# Reshaping a nanobody against HslJ

Our target is the heat shock protein HslJ from Flavobacterium.

Target sequence: MKNLTIIGVFLVVLMACGSKKTAVVAGNDPKLLNGAWELTYVAGNQAADQLYSRKKPVLNFNTEESKVNGNTGCNSFTGGILSVGVGEIRFDDQMAMTKMFCEGQGENVFLENLRKVKTFSLTDNNQTLSLTDGSIEVMRLIKK

Starting nanobody, numbered sequentially along the chain: EVQLVESGGGLVQAGGSLRLSCVASGINIESHLMAWYRQPPGNERDWVATIGFLKTKYADSVKGRFTVSRDNAKNTLYLQMNSLEPEDTATYYCWDAPDKIWGQGTLVTVSS

The two are predicted to dock like this:
Amino acid sequence: MKNLTIIGVFLVVLMACGSKKTAVVAGNDPKLLNGAWELTYVAGNQAADQLYSRKKPVLNFNTEESKVNGNTGCNSFTGGILSVGVGEIRFDDQMAMTKMFCEGQGENVFLENLRKVKTFSLTDNNQTLSLTDGSIEVMRLIKK
Amino acid sequence: EVQLVESGGGLVQAGGSLRLSCVASGINIESHLMAWYRQPPGNERDWVATIGFLKTKYADSVKGRFTVSRDNAKNTLYLQMNSLEPEDTATYYCWDAPDKIWGQGTLVTVSS
């Protein structure tokens, strides 16, 4: 009678790969931001088409000059881009603006959300721009 | 917590060169608008150079002599200073625009 029990020791060789990969939002080259974008969504209690029924806000990026300009749905503005990288963008809180009288809350809602932006992603063959604060979308725009 | 630490200052004769370093911790500076400023003895802090995403800009007084650059692998901003003049004597500061953080400064003294 054979009582040979072969206990196979499965030696799991733990390879310690010391590589740390920087987690970057893939495919979000900041040069793709350049040009004009029209707002279609803004975070808050009011829909963008209600807030901006007279004039839709626009963002126009120049990443080479670290500048942004556009319209709040009311006033025109120009400002600085304080950081811009793969999936990363932050705007200067201080912007040069025209001082027209604005009815409603559209301009305030636009500026409050713009100040929260820290990241971006591009979808729909780079024709849709999502501006985010962490995982929270604060603005969405379409390429003009 | 973001910190910027400048180094590489010292005493140098007119016509000489220095390279200043600004090592960042707590942030990745690759995407940031960064600047160098300097404060001459008894004077206000003056802008020297800015580095953005693709473009650098210089004060007229340093154009052609100073070069700002960045090494992403070391998370470090540099200021290469050539053809130094006594008027370049100052404490040099690194500025991180997104976080509004100054470094501690590094003293550069250019002797005649």
């Amino acid at each position: 009678m054979k009582n040979l029990t072969i206990i196979g020791v499965f030696l799991v060789v733990l390879m310690a790969c010391g590589s740390k990969k920087t987690a970057v939002v893939a495919g979000n080259d900041p040069k793709l931001l350049n040009g004009a974008w029209e707002l279609t969504y803004v975070a808050g209690n009011q829909a963008a088409d209600q807030l901006y029924s007279r004039k839709k806000p626009v963002l126009n990026f120049n990443t080479e000059e670290s500048k942004v300009n556009g319209n709040t749905g009311c006033n025109s503005f120009t400002g600085g881009i304080l950081s811009v990288g793969v999936g990363e963008i932050r705007f200067d809180d201080q912007m040069a603006m025209t001082k027209m009288f604005c009815e409603g809350q559209g301009e305030n809602v636009f500026l409050e959300n713009l100040r929260k932006v820290k990241t971006f992603s591009l979808t729909d063959n780079n024709q849709t721009l999502s501006l985010t604060d962490g995982s929270i979308e604060v603005m969405r725009l379409i390429k003009k | 917590e973001v910190q910027l630490v400048e180094s590489g200052g010292g005493l140098v004769q007119a016509g000489g060169s220095l390279r200043l370093s600004c090592v960042a911790s707590g942030i990745n500076i690759e995407s940031h608008l960064m600047a160098w400023y300097r404060q001459p003895p008894g004077n206000e802090r003056d802008w020297v150079a800015t580095i953005g995403f693709l473009k650098t800009k210089y004060a007229d007084s340093v154009k052609g002599r100073f070069t700002v650059s960045r090494d992403n692998a070391k998370n470090t901003l540099y200021l290469q200073m050539n053809s130094l003049e006594p008027e370049d004597t100052a404490t040099y500061y690194c500025w991180d625009a997104p976080d509004k953080i100054w470094g501690q400064g590094t003293l550069v003294t250019v002797s005649s």

Nothing here is measured in a lab: every structure and every outcome is a computer prediction.

## Design 1: L54H and K100W

We begin with L54H in CDR2 and K100W in CDR3, and predicted affinity decreases sharply. In the parent sequence, Leu54 rests against the target's Lys31 and Glu64, while Lys100 has no steady partner. The variant cannot be placed reliably, so we cannot tell which replacement matters. We keep the starting sequence.

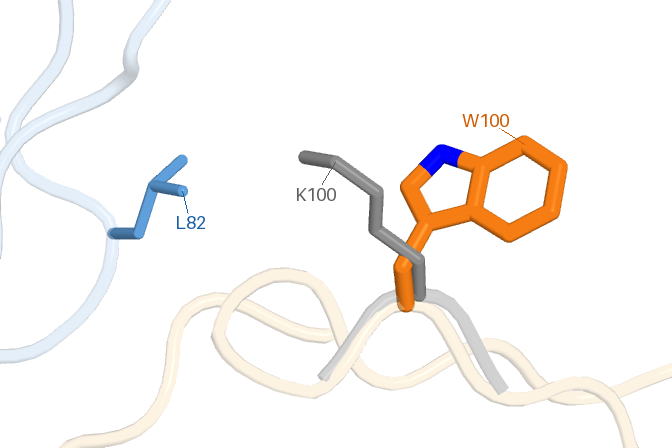
K100W near target Leu82, overlaid on the parent's pose, with the old side chain gray, the new one orange and target residues blue. Each close-up shows one of several predicted models, with close polar atoms joined by dashes; the description keeps to bonds found in a majority of the models.

## Design 2: S31D and P98K

Next, S31D and P98K bring a large predicted loss. Ser31, in CDR1, hydrogen-bonds to target Glu88 and the Val84 backbone, while Pro98 lies against target Leu82. No dependable complex emerges after the change. Plausibly, aspartate repels Glu88, or a charged lysine suits the greasy Leu82 poorly.

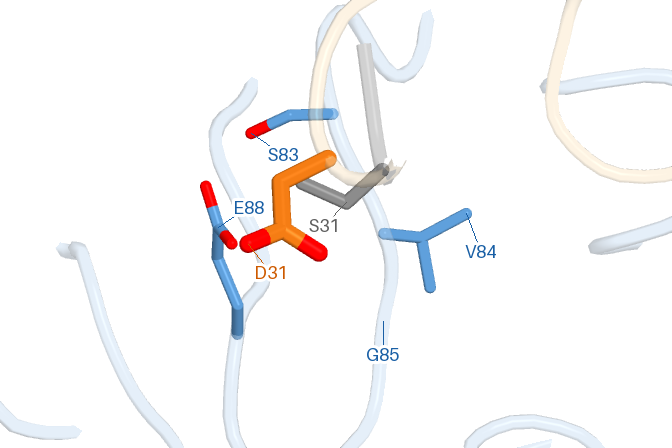
S31D overlaid on the parent's pose, with target Ser83, Val84, Gly85 and Glu88.

## Design 3: F53S and P98F

With F53S and P98F, predicted affinity decreases steeply. The parent's Phe53 covers target Pro30, Lys31 and Val84, a surface serine is too small to span. Phenylalanine at 98, meanwhile, may be too bulky beside target Leu82. Both ideas are guesses, since the variant's placement is uncertain.

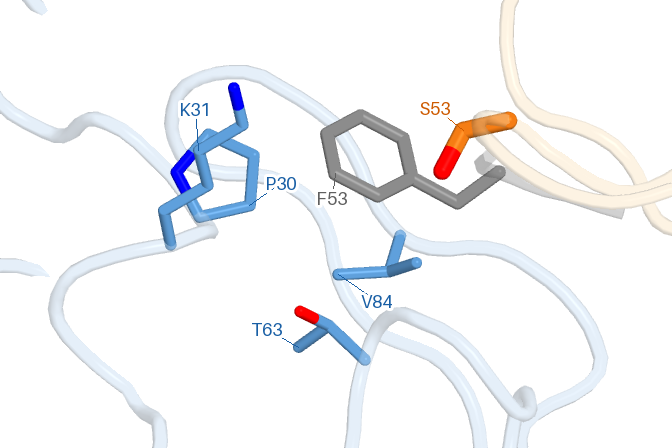
F53S overlaid on the parent's pose, with target Pro30, Lys31, Thr63 and Val84.

## Design 4: S31N, L54I and K57P

Now take S31N, L54I and K57P: a large predicted loss, with no convincing binding arrangement. Proline cannot reproduce the salt bridge from Lys57 to target Glu65. The other replacements reshape the side chains facing target Glu88, Lys31 and Glu64, so any of the three could contribute.

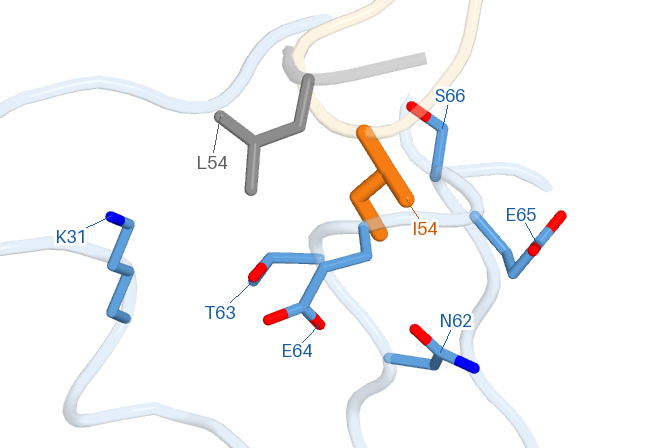
L54I overlaid on the parent's pose, with target Lys31 and Asn62 through Ser66.

## Design 5: S31Y, G52Q and F53L

Combining S31Y, G52Q and F53L gives a large predicted gain. Where Gly52 only grazes target Ser66, Gln52 hydrogen-bonds to it and to the target's Ile81 backbone. Tyr31 gives up serine's hydrogen bonds and lies on target Val84 and Gly85, while Leu53 keeps little of phenylalanine's contact.

Elsewhere, the binder's His32, Pro98 and Lys100 pick up target Glu88, Arg90 and Asp93 respectively, though Leu54 and Lys55 lose some packing. The new amide at 52 is an appealing explanation, but the replacements arrive together. All three enter the parent sequence.

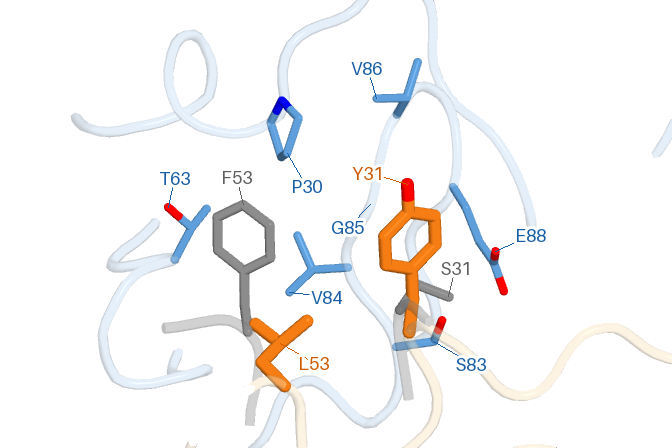
S31Y and F53L, with target residues including Pro30, Val84, Gly85 and Glu88.

## Design 6: Y31S and Q52N

Y31S restores serine, Q52N shortens the amide side chain, and predicted affinity increases. Ser31 recovers its hydrogen bonds to target Val84 and Glu88. Asn52 still bonds to target Ser66, but trades the Ile81 backbone for that of Thr63 and Glu64.

The nanobody shifts, bringing Leu33 against target Ser66 and Leu54 against target Lys31 and Thr63, while His32 and Pro98 release target Glu88 and Arg90. This is our new parent sequence. Notice that it differs from the start only by G52N and F53L.

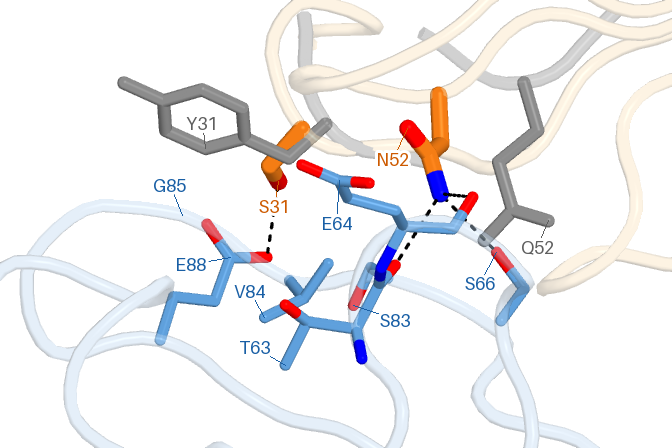
Y31S and Q52N, with target residues including Thr63, Glu64, Ser66, Val84 and Glu88.

## Design 7: L54A and P98L

The pair L54A and P98L produces a predicted loss. Leu54 reaches target Lys31, Thr63 and Glu64, whereas alanine reaches only Glu64. Leu98 keeps proline's contact with target Leu82 and adds Arg90, and Ser31 gains hydrogen bonds to target Ser83. The packing lost at 54 probably outweighs those additions. The parent sequence stays.

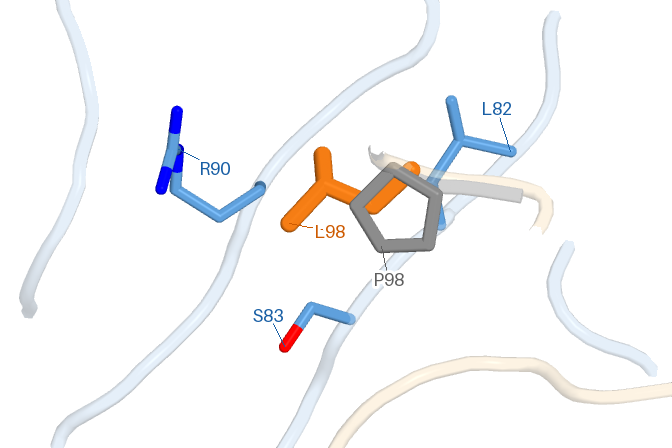
P98L, with target Leu82, Ser83 and Arg90.

## Design 8: S31Y and P98L

For S31Y with P98L, we get a predicted gain. In a shifted pose, Tyr31 lacks serine's hydrogen bond to target Glu88, but keeps the backbone pairing with Val84 and adds a backbone bond to Ser83. It also spreads across target Val84, Gly85, Val86 and Glu88. Leu98 again extends from target Leu82 to Arg90.

Broader coverage of this strand region may explain the gain, though neither replacement is tested alone. The result also strengthens our suspicion of Ala54 in design 7. We carry both replacements forward.

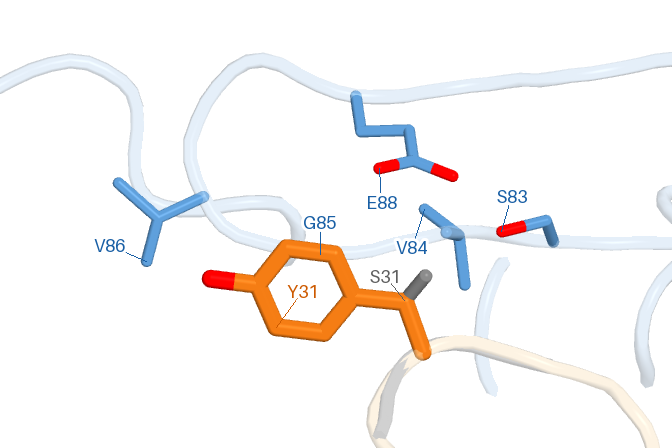
S31Y, with target Ser83, Val84, Gly85, Val86 and Glu88.

## Design 9: N52L and K100R

Introduce N52L and K100R, and predicted affinity decreases greatly. Leu52 touches target Ser66 and Val84, but its side chain cannot make asparagine's hydrogen bonds. The binder moves, and Leu33 and Leu54 lose part of their packing. Arg100 forms a salt bridge with target Asp92, where lysine merely brushes Leu82. Losing the polar anchor at 52 seems the likelier cause.

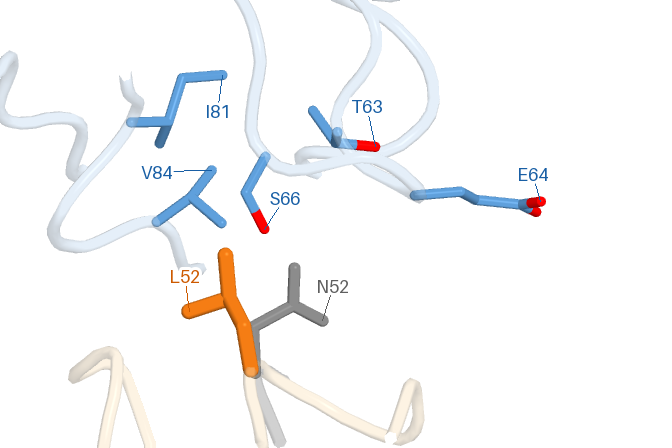
N52L, with target Thr63, Glu64, Ser66, Ile81 and Val84.

## Design 10: Y31N, N52I and L98K

Y31N, N52I and L98K together give a large predicted loss. There is no trustworthy complex to inspect, so we reason from chemistry. The tyrosine ring is gone, isoleucine's side chain cannot hydrogen-bond to target Ser66, and lysine would put positive charge beside target Arg90.

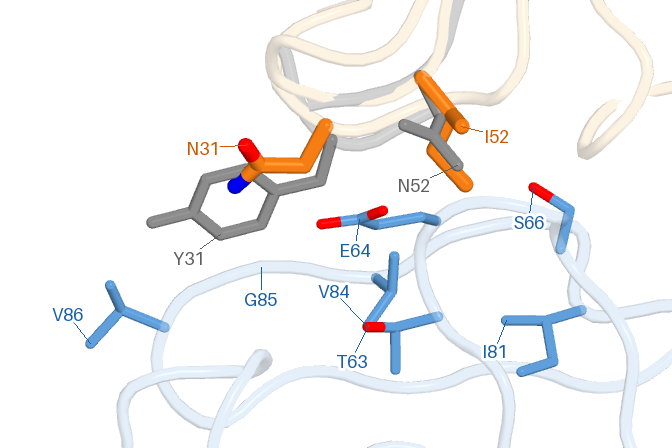
Y31N and N52I overlaid on the parent's pose, with target residues including Thr63, Ser66, Val84 and Val86.

## Design 11: Y31R and H32N

What about Y31R and H32N? Predicted affinity decreases. Arg31 preserves the backbone bonds and forms a salt bridge with target Glu88, but loses tyrosine's contact with Val86. Asn32 hydrogen-bonds to target Ser83, which histidine hardly meets, and the pose shifts. Perhaps the new polar bonds, which compete with water, cannot make up for the aromatic ring.

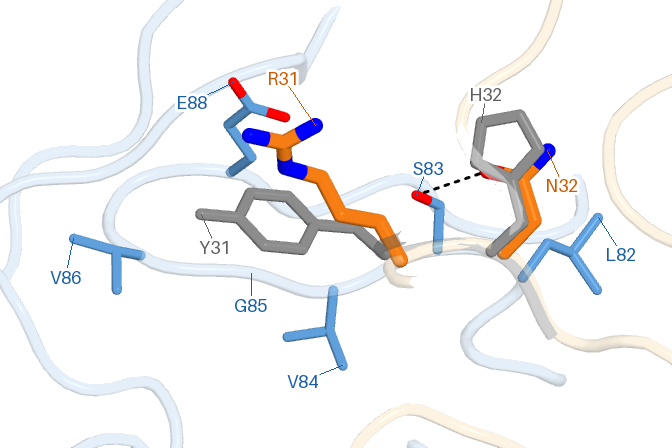
Y31R and H32N, with target Leu82 through Val86 and Glu88.

## Design 12: Y31R, N52L and L98V

From Y31R, N52L and L98V comes a large predicted loss, and the binding mode is unresolved. We have met Arg31 and Leu52 in designs with predicted losses already. They remove the ring and the amide, and the shorter valine may struggle to span target Leu82 and Arg90.

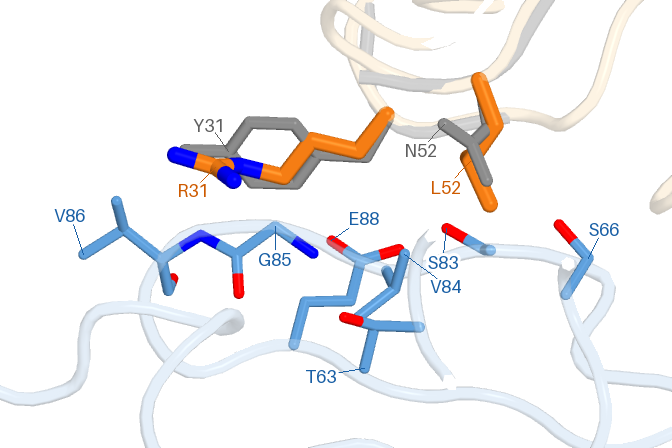
Y31R and N52L overlaid on the parent's pose, with target residues including Thr63, Ser66, Val84 and Glu88.

## Design 13: Y31H and H32P

With Y31H and H32P, predicted affinity decreases sharply. His31 retains the backbone bonds and hydrogen-bonds to target Glu88, although it misses Val86. Pro32, like histidine, only skims target Leu82 and Ser83. These contacts do not explain so large a change. The pose does shift, and proline might constrain CDR1 unfavorably.

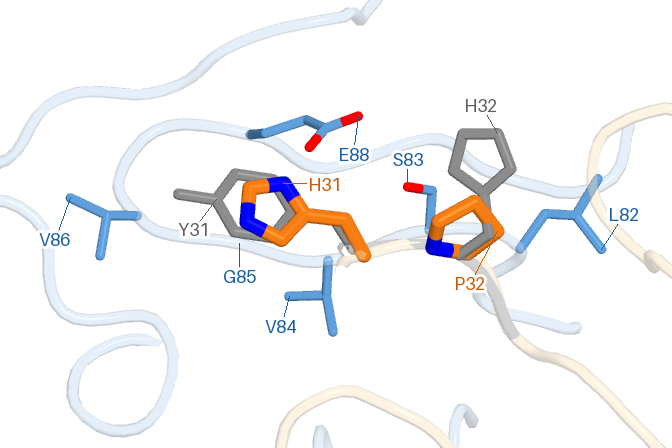
Y31H and H32P, with target Leu82 through Val86 and Glu88.

## Design 14: H32L and L98V

H32L and L98V lead to a large predicted loss, without a reliable placement. The parent's His32 makes little contact, so we might suspect Val98 of covering target Leu82 and Arg90 less well than leucine. However, every replacement of His32 accompanies a predicted loss, so it may help shape its loop.

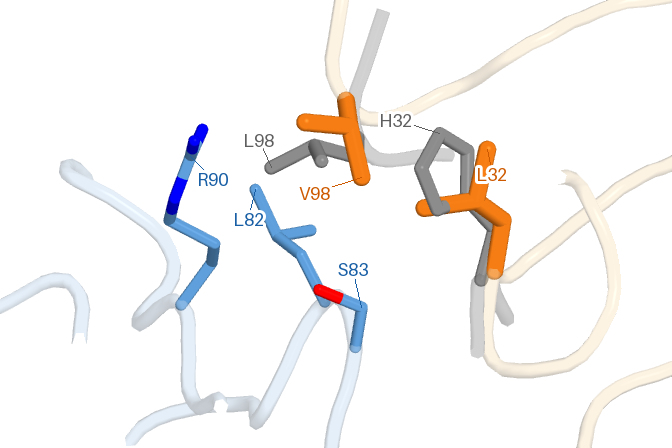
L98V and H32L, with target Leu82, Ser83 and Arg90.

## Design 15: N52D, L54V and L98Y

Here we have N52D, L54V and L98Y, and predicted affinity decreases steeply. The new contacts cannot be established. Aspartate lacks asparagine's side-chain hydrogen-bond donor and would bring negative charge near target Glu64. Valine shortens the reach at 54, and tyrosine may crowd target Leu82 and Arg90. None is kept.

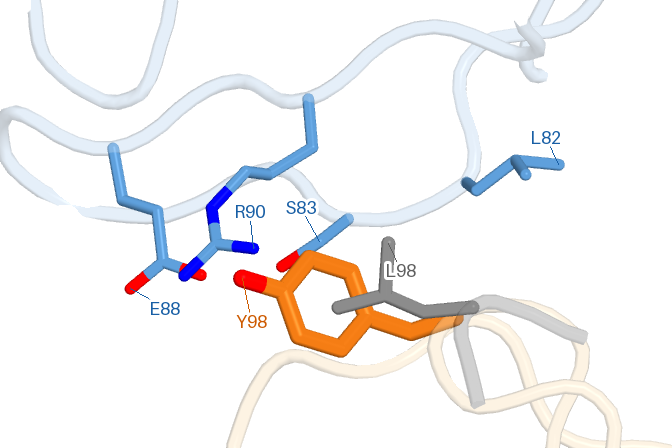
L98Y overlaid on the parent's pose, with target Leu82, Ser83, Glu88 and Arg90.

## What HslJ wants from a binder

Our best is design 8, whose S31Y, G52N, F53L and P98L give a confidently modelled interface and a large predicted gain over the start.

Final sequence: EVQLVESGGGLVQAGGSLRLSCVASGINIEYHLMAWYRQPPGNERDWVATINLLKTKYADSVKGRFTVSRDNAKNTLYLQMNSLEPEDTATYYCWDALDKIWGQGTLVTVSS

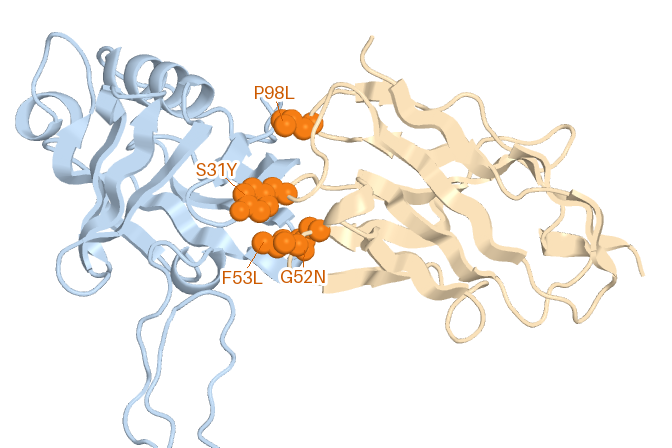
The final complex, with the target pale blue, the binder pale orange and side chains that differ from the start as orange spheres.

The predictions favor a binder that holds two patches. Along the target's Leu82 to Arg90, the binder's Tyr31 and Leu33 pair backbone to backbone with Val84 and Leu82. Tyrosine at 31 adds broad packing, though serine also serves, and leucine at 98 covers target Leu82 and Arg90.

At the target's Thr63 to Ser66, the predictions favor a neutral amide at binder position 52, asparagine in the best design, with leucine at 54. The binder's Lys55 and Lys57 supply positive charge for target Glu65. An aromatic ring at 53 appears dispensable.

Because replacements always come in groups, the cautions are inferences. The predictions discourage hydrophobic or acidic residues at 52, lysine, valine or aromatics at 98, and replacing His32 or Leu54. Nor do they reward an extra salt bridge when it comes at the expense of the ring at 31 or the hydrogen bonds at 52.